# An antibody Fv against a PaaI family thioesterase

The target is a PaaI family thioesterase from Polynucleobacter necessarius.

Target sequence: MGSGTWWCSLLTLMDVAMAVAARSGDPGDRSVVTIEMKNNFMQAATGVLRVKTDTVRRTTTMAFCEAKLYNDQGEICCMATGTFKYLKRLATRNADGERVINDDSRL

Starting design, numbered sequentially along each chain: VH: QVQLQQSGAELMKPGASVKISCKSTGYTSPFYSIEWIKQRPGHGLEWIGEIYPRIGITNYNEKFKGKATFTADTSSNTAYMQLSSLTFEDSAVYYCARGDDDDDSYAMDYWGQGTSVTVSS VL: DIVMTQSPSSLSASLGGRVTITCKASQDINGRVGWYQHRPGKGPRLLIHYASKLQPGIPSRFSGGGSGRDYSFNISNLEPEDIATYYCLQDLIGYTFGGGTKLEIK

Here is the predicted structure of the unmutated complex.
């Protein structure tokens, strides 16, 4: 098992995949944070990888997701479950304040 | 039970800065928010913005960007709001409140007692 | 931003009576409204969240309802402790308070 580095990369991949699924199903396109995640590593993840995600349940402020990772032979390599919290959204600030008020009165 | 205790009243001069504290006691989830609300005399309530202390995320009402700054010290469960370049319009009672971590809403279920800030020449 | 238009701005009622306060949102907020009580000298208190869900420990004489853009809040069997200013709050996009309703008991 290629071990610590591999595990960190797969953890990040599964987390991001589920977070994207949680966000893409949200009409408000709110940011999410991971409350918790569990991964089951079943075999080495090699070659071209595909992740399938599903939002099993969504509430007003939370999403419960699962993900499965497959190799190019169609074999499952990793399964994950995750719980995500939707952060409240302002109309103009989802982009971390990258906006600048676009007039010469700004200081 | 959750309680929010705010720092005491402040008498300030125009142009100064003030920092208000909000200490949380009791159980809170790791994903709670602290909300800041302004009430000028004779006016209603106005949302200033929020901080998620454990995550470090802040969101500001556009009207208060540059006026208010939020920080938190998670080791003491204390959130802070700094108001800069004070003017007479900043004279108000300021509340902190916990954003509800209920999966049904973002309602603010616990509130501090309020901190009066008076800006006077 | 979502504007919350609260009515009336003040009202007076008798002990044991009933009052109704309304809030109209500038757009559909799908029940994303809470009702808060602000008694003099105290911090506000959450009474109702998600339009109609009563907070634990809040008496059932407080109630809320509505949908879409139109929401109502009711107090029945008024008691002296109900003297307060009441606010609606939308939480769909940011927070926007209604203008408040000052309740007096005559």
């Amino acid at each position: 098992m290629g071990s610590g580095t591999w595990w960190c990369s797969l953890l990040t991949l599964m987390d991001v995949a589920m977070a994207v699924a949680a966000r893409s199903g949200d009409p408000g396109d709110r940011s999410v944070v991971t409350i918790e995640m569990k991964n089951n590593f079943m075999q080495a993840a090699t070659g071209v990888l595909r992740v399938k995600t599903d939002t099993v349940r969504r509430t007003t402020t939370m999403a419960f997701c699962e993900a499965k990772l497959y190799n190019d032979q169609g074999e499952i390599c990793c399964m994950a479950t995750g719980t995500f919290k939707y952060l409240k959204r302002l109309a103009t600030r989802n982009a971390d304040g990258e906006r600048v008020i676009n007039d010469d009165s700004r200081l | 039970q959750v309680q929010l205790q705010q720092s005491g009243a402040e008498l300030m001069k125009p142009g100064a800065s003030v920092k208000i504290s909000c200490k949380s006691t009791g159980y809170t989830s790791p994903f709670y928010s602290i909300e800041w609300i302004k009430q000028r005399p004779g006016h209603g309530l106005e949302w200033i913005g929020e901080i998620y202390p454990r995550i470090g995320i802040t969101n500001y009402n556009e009207k208060f960007k540059g006026k208010a700054t939020f920080t938190a010290d998670t080791s003491s469960n204390t959130a802070y709001m700094q108001l800069s370049s004070l003017t007479f319009e900043d004279s108000a009672v300021y509340y902190c409140a916990r954003g509800d971590d209920d999966d049904d809403s973002y309602a603010m279920d616990y509130w501090g007692q309020g901190t009066s800030v008076t800006v006077s020449s | 931003d979502i504007v919350m238009t609260q009515s009336p701005s003040s009202l007076s009622a008798s002990l044991g009576g009933r009052v109704t306060i309304t809030c109209k949102a500038s757009q559909d907020i799908n029940g994303r409204v809470g009702w808060y009580q602000h008694r003099p000298g105290k911090g506000p208190r959450l009474l109702i969240h998600y339009a109609s869900k009563l907070q634990p420990g809040i008496p059932s004489r407080f109630s809320g309802g509505g949908s879409g853009r139109d929401y109502s809040f009711n107090i029945s069997n008024l008691e002296p402790e109900d003297i307060a200013t009441y606010y609606c709050l939308q939480d769909l996009i940011g927070y926007t308070f209604g203008g408040g309703t000052k309740l007096e008991i005559k």

All structures and binding changes described here are computed predictions, not experimental observations.

## The VH loops and the target's strands

The first mutant is VH I55→Y/D109→E. VH I55, in CDR-H2, rests against target V33, while VH D109 has no steady target contact.

The pair is predicted to be beneficial and becomes the best design so far. VH Y55 keeps the packing and adds a hydrogen bond to the backbone of target T34, although VH D102 loses its bond to target T61. With VH E109 also making no steady contact, the tyrosine is the likelier contributor, but it is not tested alone.

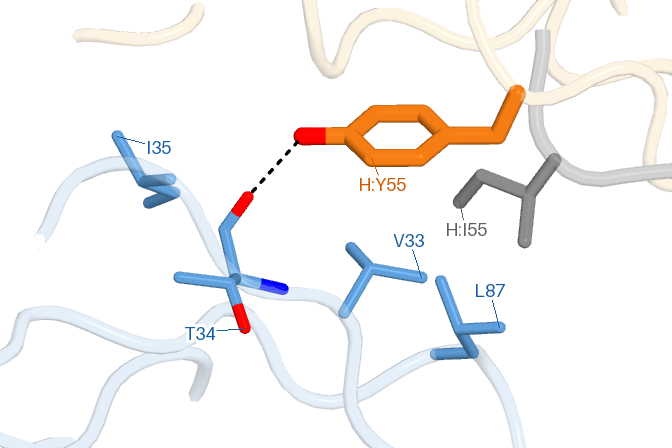
VH I55→Y beside target V33, T34 and I35, with the old side chain gray, the new one orange and target residues blue. Throughout, dashed lines are the polar contacts of just the one model drawn; the text counts only contacts that most of the models share.

Next comes VH S33→T/G99→N/D101→I. None of the original residues consistently touches the target.

This mutant outperforms the best design so far in silico, and all three substitutions are carried forward. The pose shifts, and VH I101 lies against target I35 and K85, with a backbone hydrogen bond to the latter. Further backbone bonds link VH D103 to target K85, and VH S105 to target T61 and K85. A nonpolar residue plausibly suits the target's isoleucine and lysine stem, though the other substitutions may help by reshaping the loops.

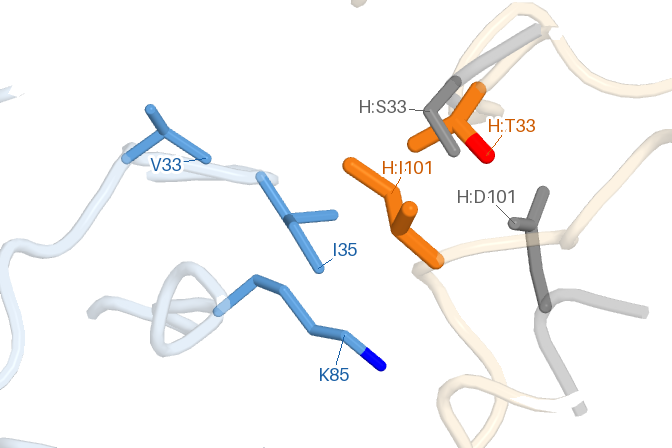
VH D101→I/S33→T near target V33, I35 and K85, with the old binder laid onto the new pose.

## CDR-H3 and the VL loops

VH Y106→R/VL Q27→F alters both chains. VH Y106 nestles among target T61, K85, Y86 and K88, and hydrogen-bonds to target R30 and the Y86 backbone. VL Q27 only grazes target R99.

The predicted effect is strongly negative, and neither substitution is kept. No reliable pose emerges, so the reason must be inferred from the old contacts: arginine removes a well-packed ring and brings positive charge toward target R30, K85 and K88.

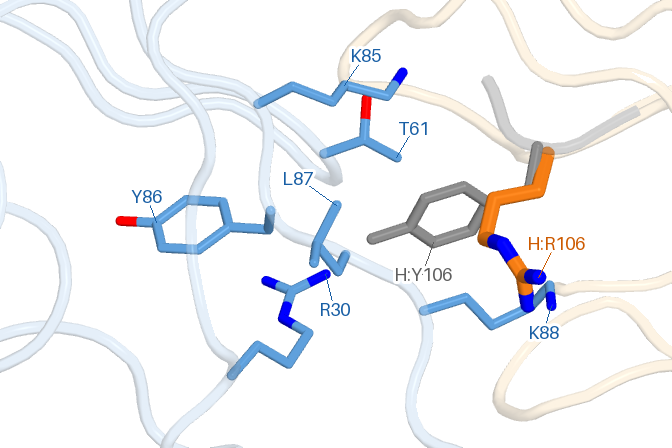
VH Y106→R overlaid on the earlier pose, with target R30, K85, Y86 and K88.

In VH D104→G/Y106→W/VL I93→Y, the same tyrosine changes along with two other contact residues. VH D104 hydrogen-bonds to side chains and backbone in the target's T59–T61 loop, and VL I93 leans on target L90 and A91.

This combination is predicted to bind far worse and is dropped. Its placement on the target is uncertain. Glycine cannot supply aspartate's side-chain bonds, and the larger aromatic residues may not fit, but these effects cannot be separated.

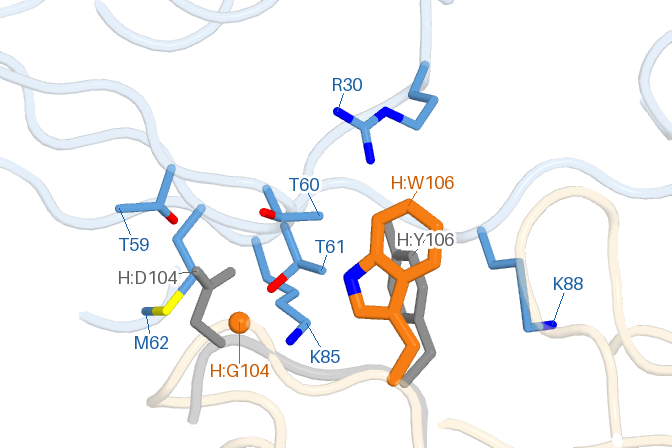
VH D104→G/Y106→W overlaid on the earlier pose, with target R30, T59, T60, T61 and K88.

VH Y106→E/VL I93→F again replaces the tyrosine beside target R30 and K88 and the isoleucine beside target L90.

It underperforms by a wide margin in silico and is set aside, with no dependable pose to inspect. Glutamate might seem suited to such basic surroundings, yet charge may be no substitute for the ring's packing. The phenylalanine could also contribute.

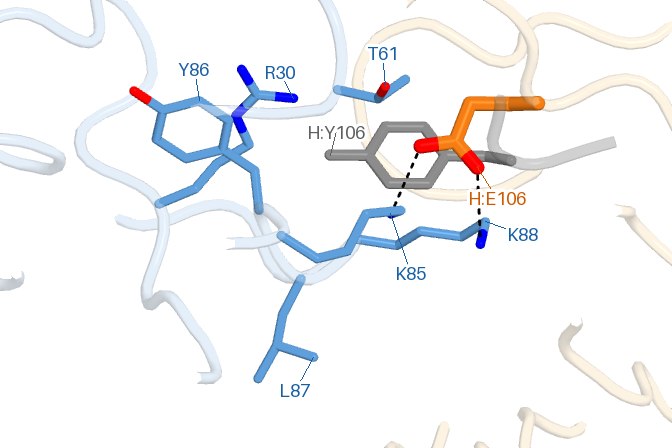
VH Y106→E among target R30, T61, K85, Y86 and K88.

The next mutant is VH I101→W/VL Q27→D. VH I101 contacts target I35 and K85, whereas VL Q27 just brushes target R99.

It is predicted to bind better and becomes the best design so far. VH W101 spans target V33 as well as I35 and K85, and VL D27 has no steady contact. The backbone hydrogen bonds from VH 101, 103 and 105 disappear, suggesting that broader nonpolar packing outweighs them, although the VL substitution may share the credit.

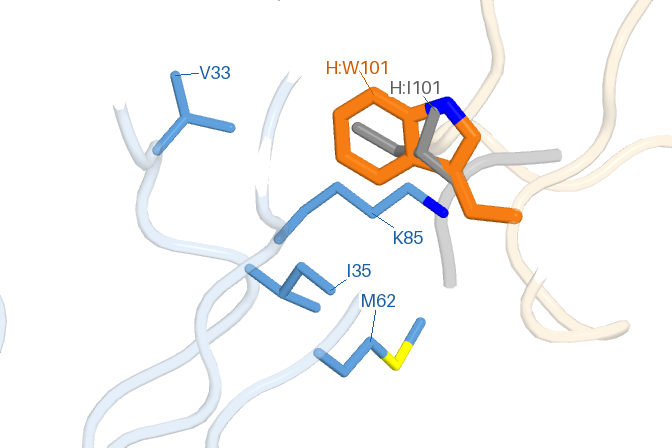
VH I101→W with target V33, I35, M62 and K85.

VH Y106→R/VL D91→Y follows. VH Y106 now sits against target T61, Y86, L87 and K88 with its hydrogen bonds intact, while VL D91 hardly reaches target K88.

The pair is predicted to be strongly deleterious and is discarded. The complex cannot be modelled with confidence. Besides losing the original ring, the mutant adds a positive charge and removes a negative one near target K88, which probably creates repulsion.

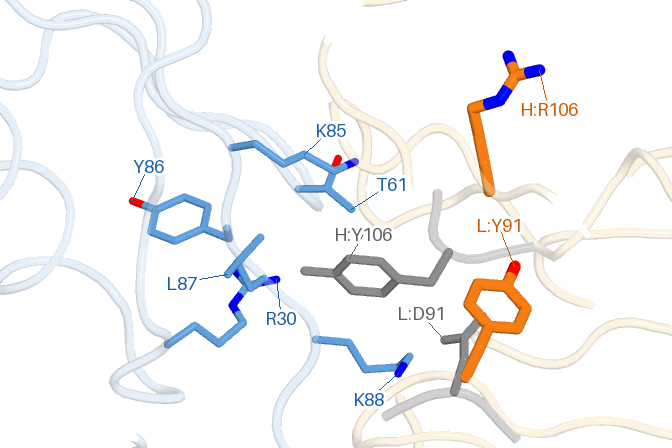
VH Y106→R/VL D91→Y overlaid on the earlier pose, with target R30, Y86, L87 and K88.

## CDR-H2 and the CDR3 loops

In VH Y52→F/S105→T/VL G94→E, each original residue has a different role. VH Y52 contacts target L87, VH S105 skims target T61 and K85, and VL G94 forms a backbone-to-backbone hydrogen bond with target R89.

Predicted binding is far worse, so the best design so far stands. The Fv adopts a different pose, with VH F52 against target P27, VH T105 grazing target R93, and VL E94 lacking a steady partner. Perhaps the close backbone pairing leaves no room for glutamate, though the two conservative substitutions cannot be excluded.

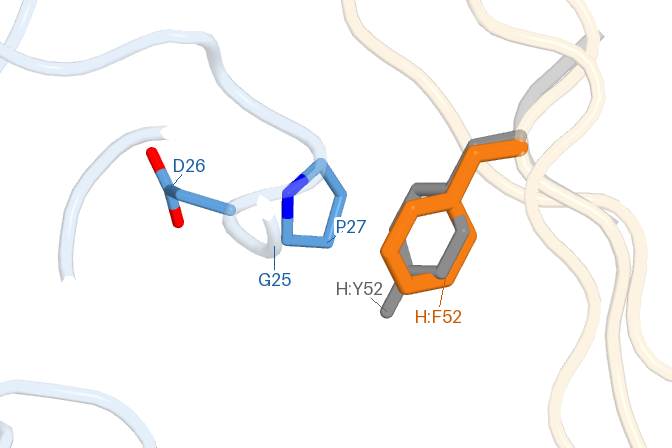
VH Y52→F near target G25, D26 and P27, with the old binder laid onto the new pose.

VH Y55→I/S105→Y restores a starting residue and enlarges the serine beside target T61 and K85. VH Y55 covers target V33 and T34 and bonds to the T34 backbone.

The mutant underperforms heavily in silico and is not retained. VH I55 touches only target V33, and VH Y105 scarcely meets target T61. Neighbouring VH Y106 loses its packing with target Y86 and L87, so the added bulk may disturb CDR-H3 while CDR-H2 gives up its hydrogen bond.

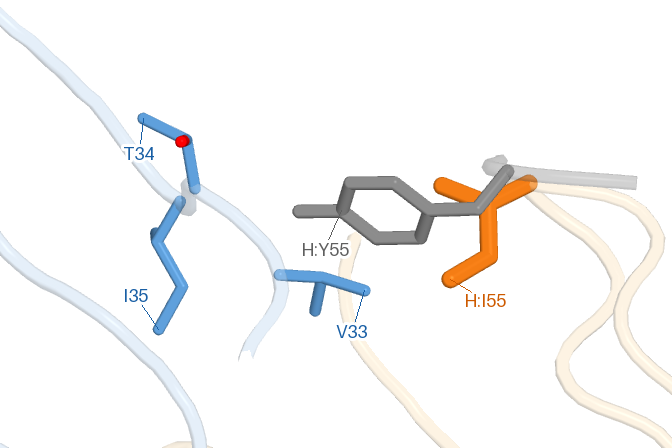
VH Y55→I beside target V33, T34 and I35.

VH Y106→R/VL I93→L exchanges the tyrosine bonded to target R30 and Y86, and swaps the isoleucine on target L90 and A91 for its isomer.

The predicted effect is large and negative, and the pair is dropped. No trustworthy pose results. Arginine at VH 106 has now fared similarly with three different partners, this one chemically mild, which points to it as the shared cause.

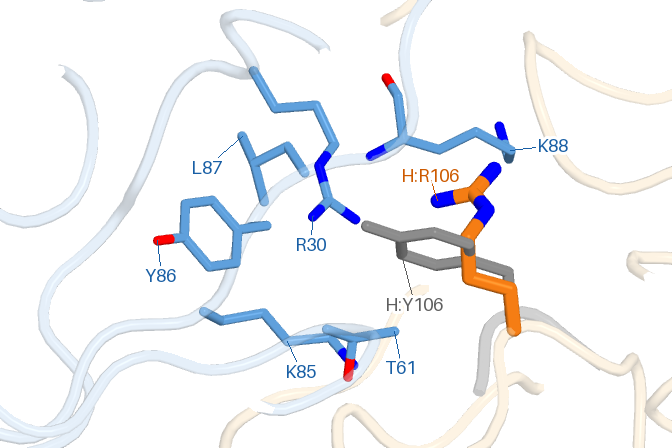
VH Y106→R overlaid on the earlier pose, with target R30, T61, Y86 and K88.

With VH D104→V/VL I93→R, the residues replaced are the aspartate holding target T59–T61 and the isoleucine against target L90 and A91.

This mutant is predicted to bind much worse and is also left behind. Its binding geometry is unresolved. Valine's side chain cannot hydrogen-bond to the threonines, and arginine puts charge on a nonpolar contact near target R89, so either could be responsible.

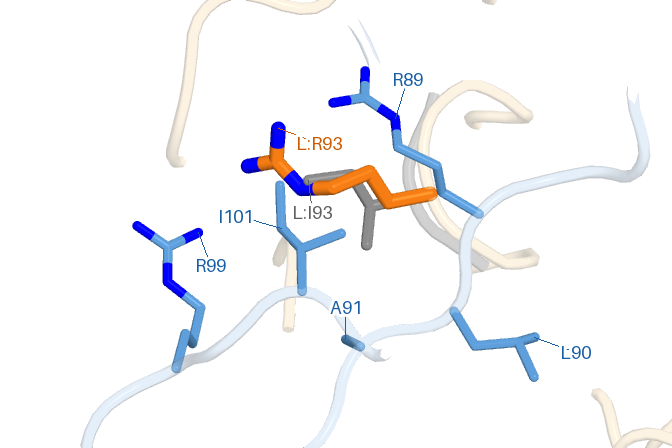
VL I93→R overlaid on the earlier pose, with target R89, L90, A91 and R99.

## CDR-H3 and its neighbouring loops

VH W101→D/D104→E changes the tryptophan lying across target V33, I35 and K85, and lengthens the acid bonded to target T59–T61.

Together they are predicted to be highly deleterious, and neither is kept. VH D101 forms a salt bridge with target K85 but lacks the tryptophan's packing, and VH E104 only brushes target T60 and T61. VH Y55 also stops packing against target T34. The salt bridge and new backbone bonds from VH D102 and D103 apparently cannot repay these losses.

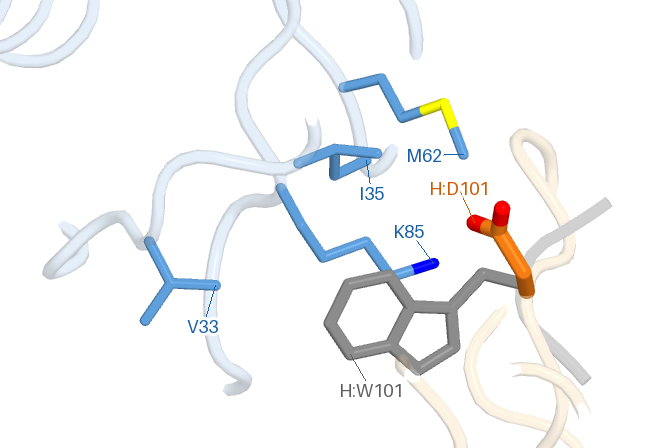
VH W101→D with target V33, I35, M62 and K85.

VH Y55→I/VL D27→Q returns two positions to their starting residues. VH Y55 engages target V33 and T34, while VL D27 has no lasting contact.

The mutant underperforms in silico, leaving the best design so far unchanged. VH I55 retains target V33 but loses T34, VL Q27 makes no steady contact, and VH W101 gains a backbone bond to target K85. This supports a role for the tyrosine. The loss is smaller than with VH Y55→I/S105→Y, suggesting that the bulky residue at VH 105 carries its own cost.

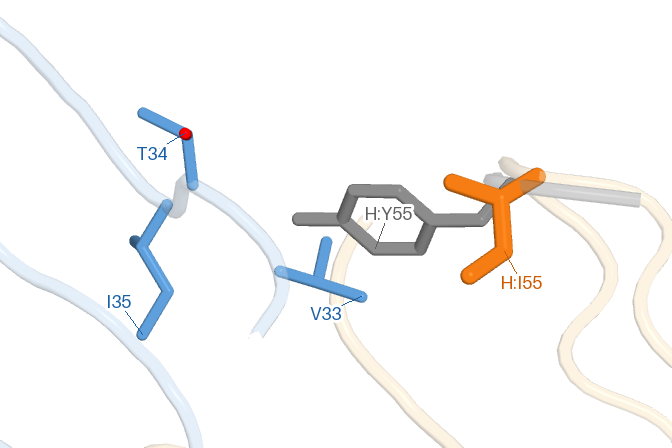
VH Y55→I next to target V33, T34 and I35.

VH Y55→F/W101→D/D104→E removes the hydroxyl near target T34, the indole over target V33, I35 and K85, and the aspartate at target T59–T61.

It is predicted to bind far worse and is discarded, yielding no credible pose. The two CDR-H3 substitutions already fare poorly without the phenylalanine, so the hydroxyl's own value remains unclear.

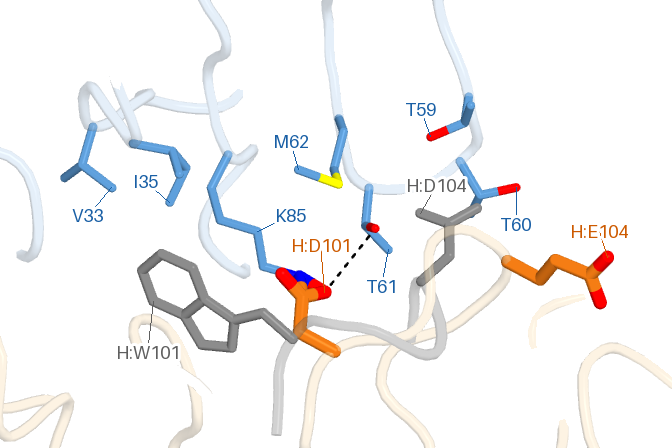
VH W101→D/D104→E with target V33, I35, T59, T60, T61 and K85.

VH D104→Y/VL I93→T again alters the partners of target T59–T61 and of target L90 and A91, respectively.

The predicted effect is negative, and the pair is not adopted. VH Y104 makes only a backbone hydrogen bond to target T61, although VH D102 and D103 gain backbone bonds nearby. VL T93 preserves the old contacts and also reaches target R89, so losing the aspartate's network is the likelier explanation.

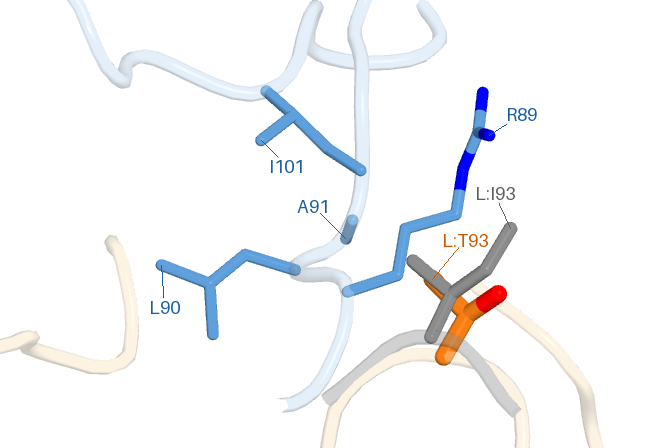
VL I93→T beside target R89, L90 and A91.

## The interface as a whole

The overall best design carries VH S33→T/I55→Y/G99→N/D101→W/D109→E/VL Q27→D. It is predicted to bind far better than the start, with a confidently modelled interface.

Final design: VH: QVQLQQSGAELMKPGASVKISCKSTGYTSPFYTIEWIKQRPGHGLEWIGEIYPRYGITNYNEKFKGKATFTADTSSNTAYMQLSSLTFEDSAVYYCARNDWDDDSYAMEYWGQGTSVTVSS VL: DIVMTQSPSSLSASLGGRVTITCKASDDINGRVGWYQHRPGKGPRLLIHYASKLQPGIPSRFSGGGSGRDYSFNISNLEPEDIATYYCLQDLIGYTFGGGTKLEIK

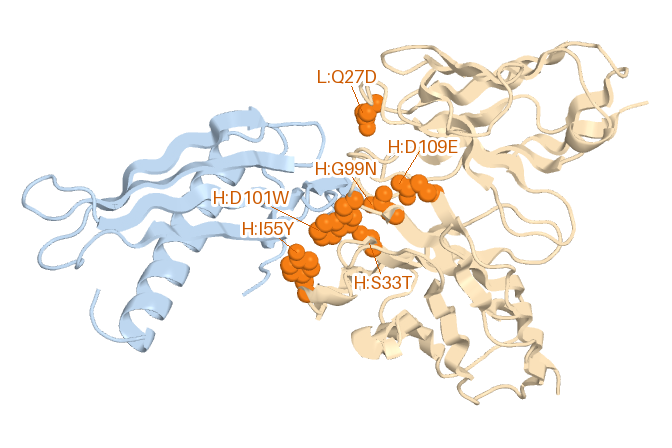
The final complex, with the target pale blue, the binder pale orange and side chains that differ from the start as orange spheres.

The predictions favor aromatic residues over the target's V33–I35 strand: tryptophan at VH 101 for broad packing, and tyrosine at VH 55 to reach the target T34 backbone. They also favor a short acid, VH D104, at the target's threonine loop, and VH Y106 for packing and hydrogen bonds around target R30 and Y86–K88. Along target R89–A91, they favor VL G94 for backbone pairing and nonpolar VL I93. The salt bridge from VH E50 to target K88 persists but is untested.

The predictions argue against charge at VH 106, longer or nonpolar replacements at VH 104, bulk at VH 105, and trading the packing at VH 101 for a salt bridge. Because every mutant combines substitutions, each of these preferences is an inference.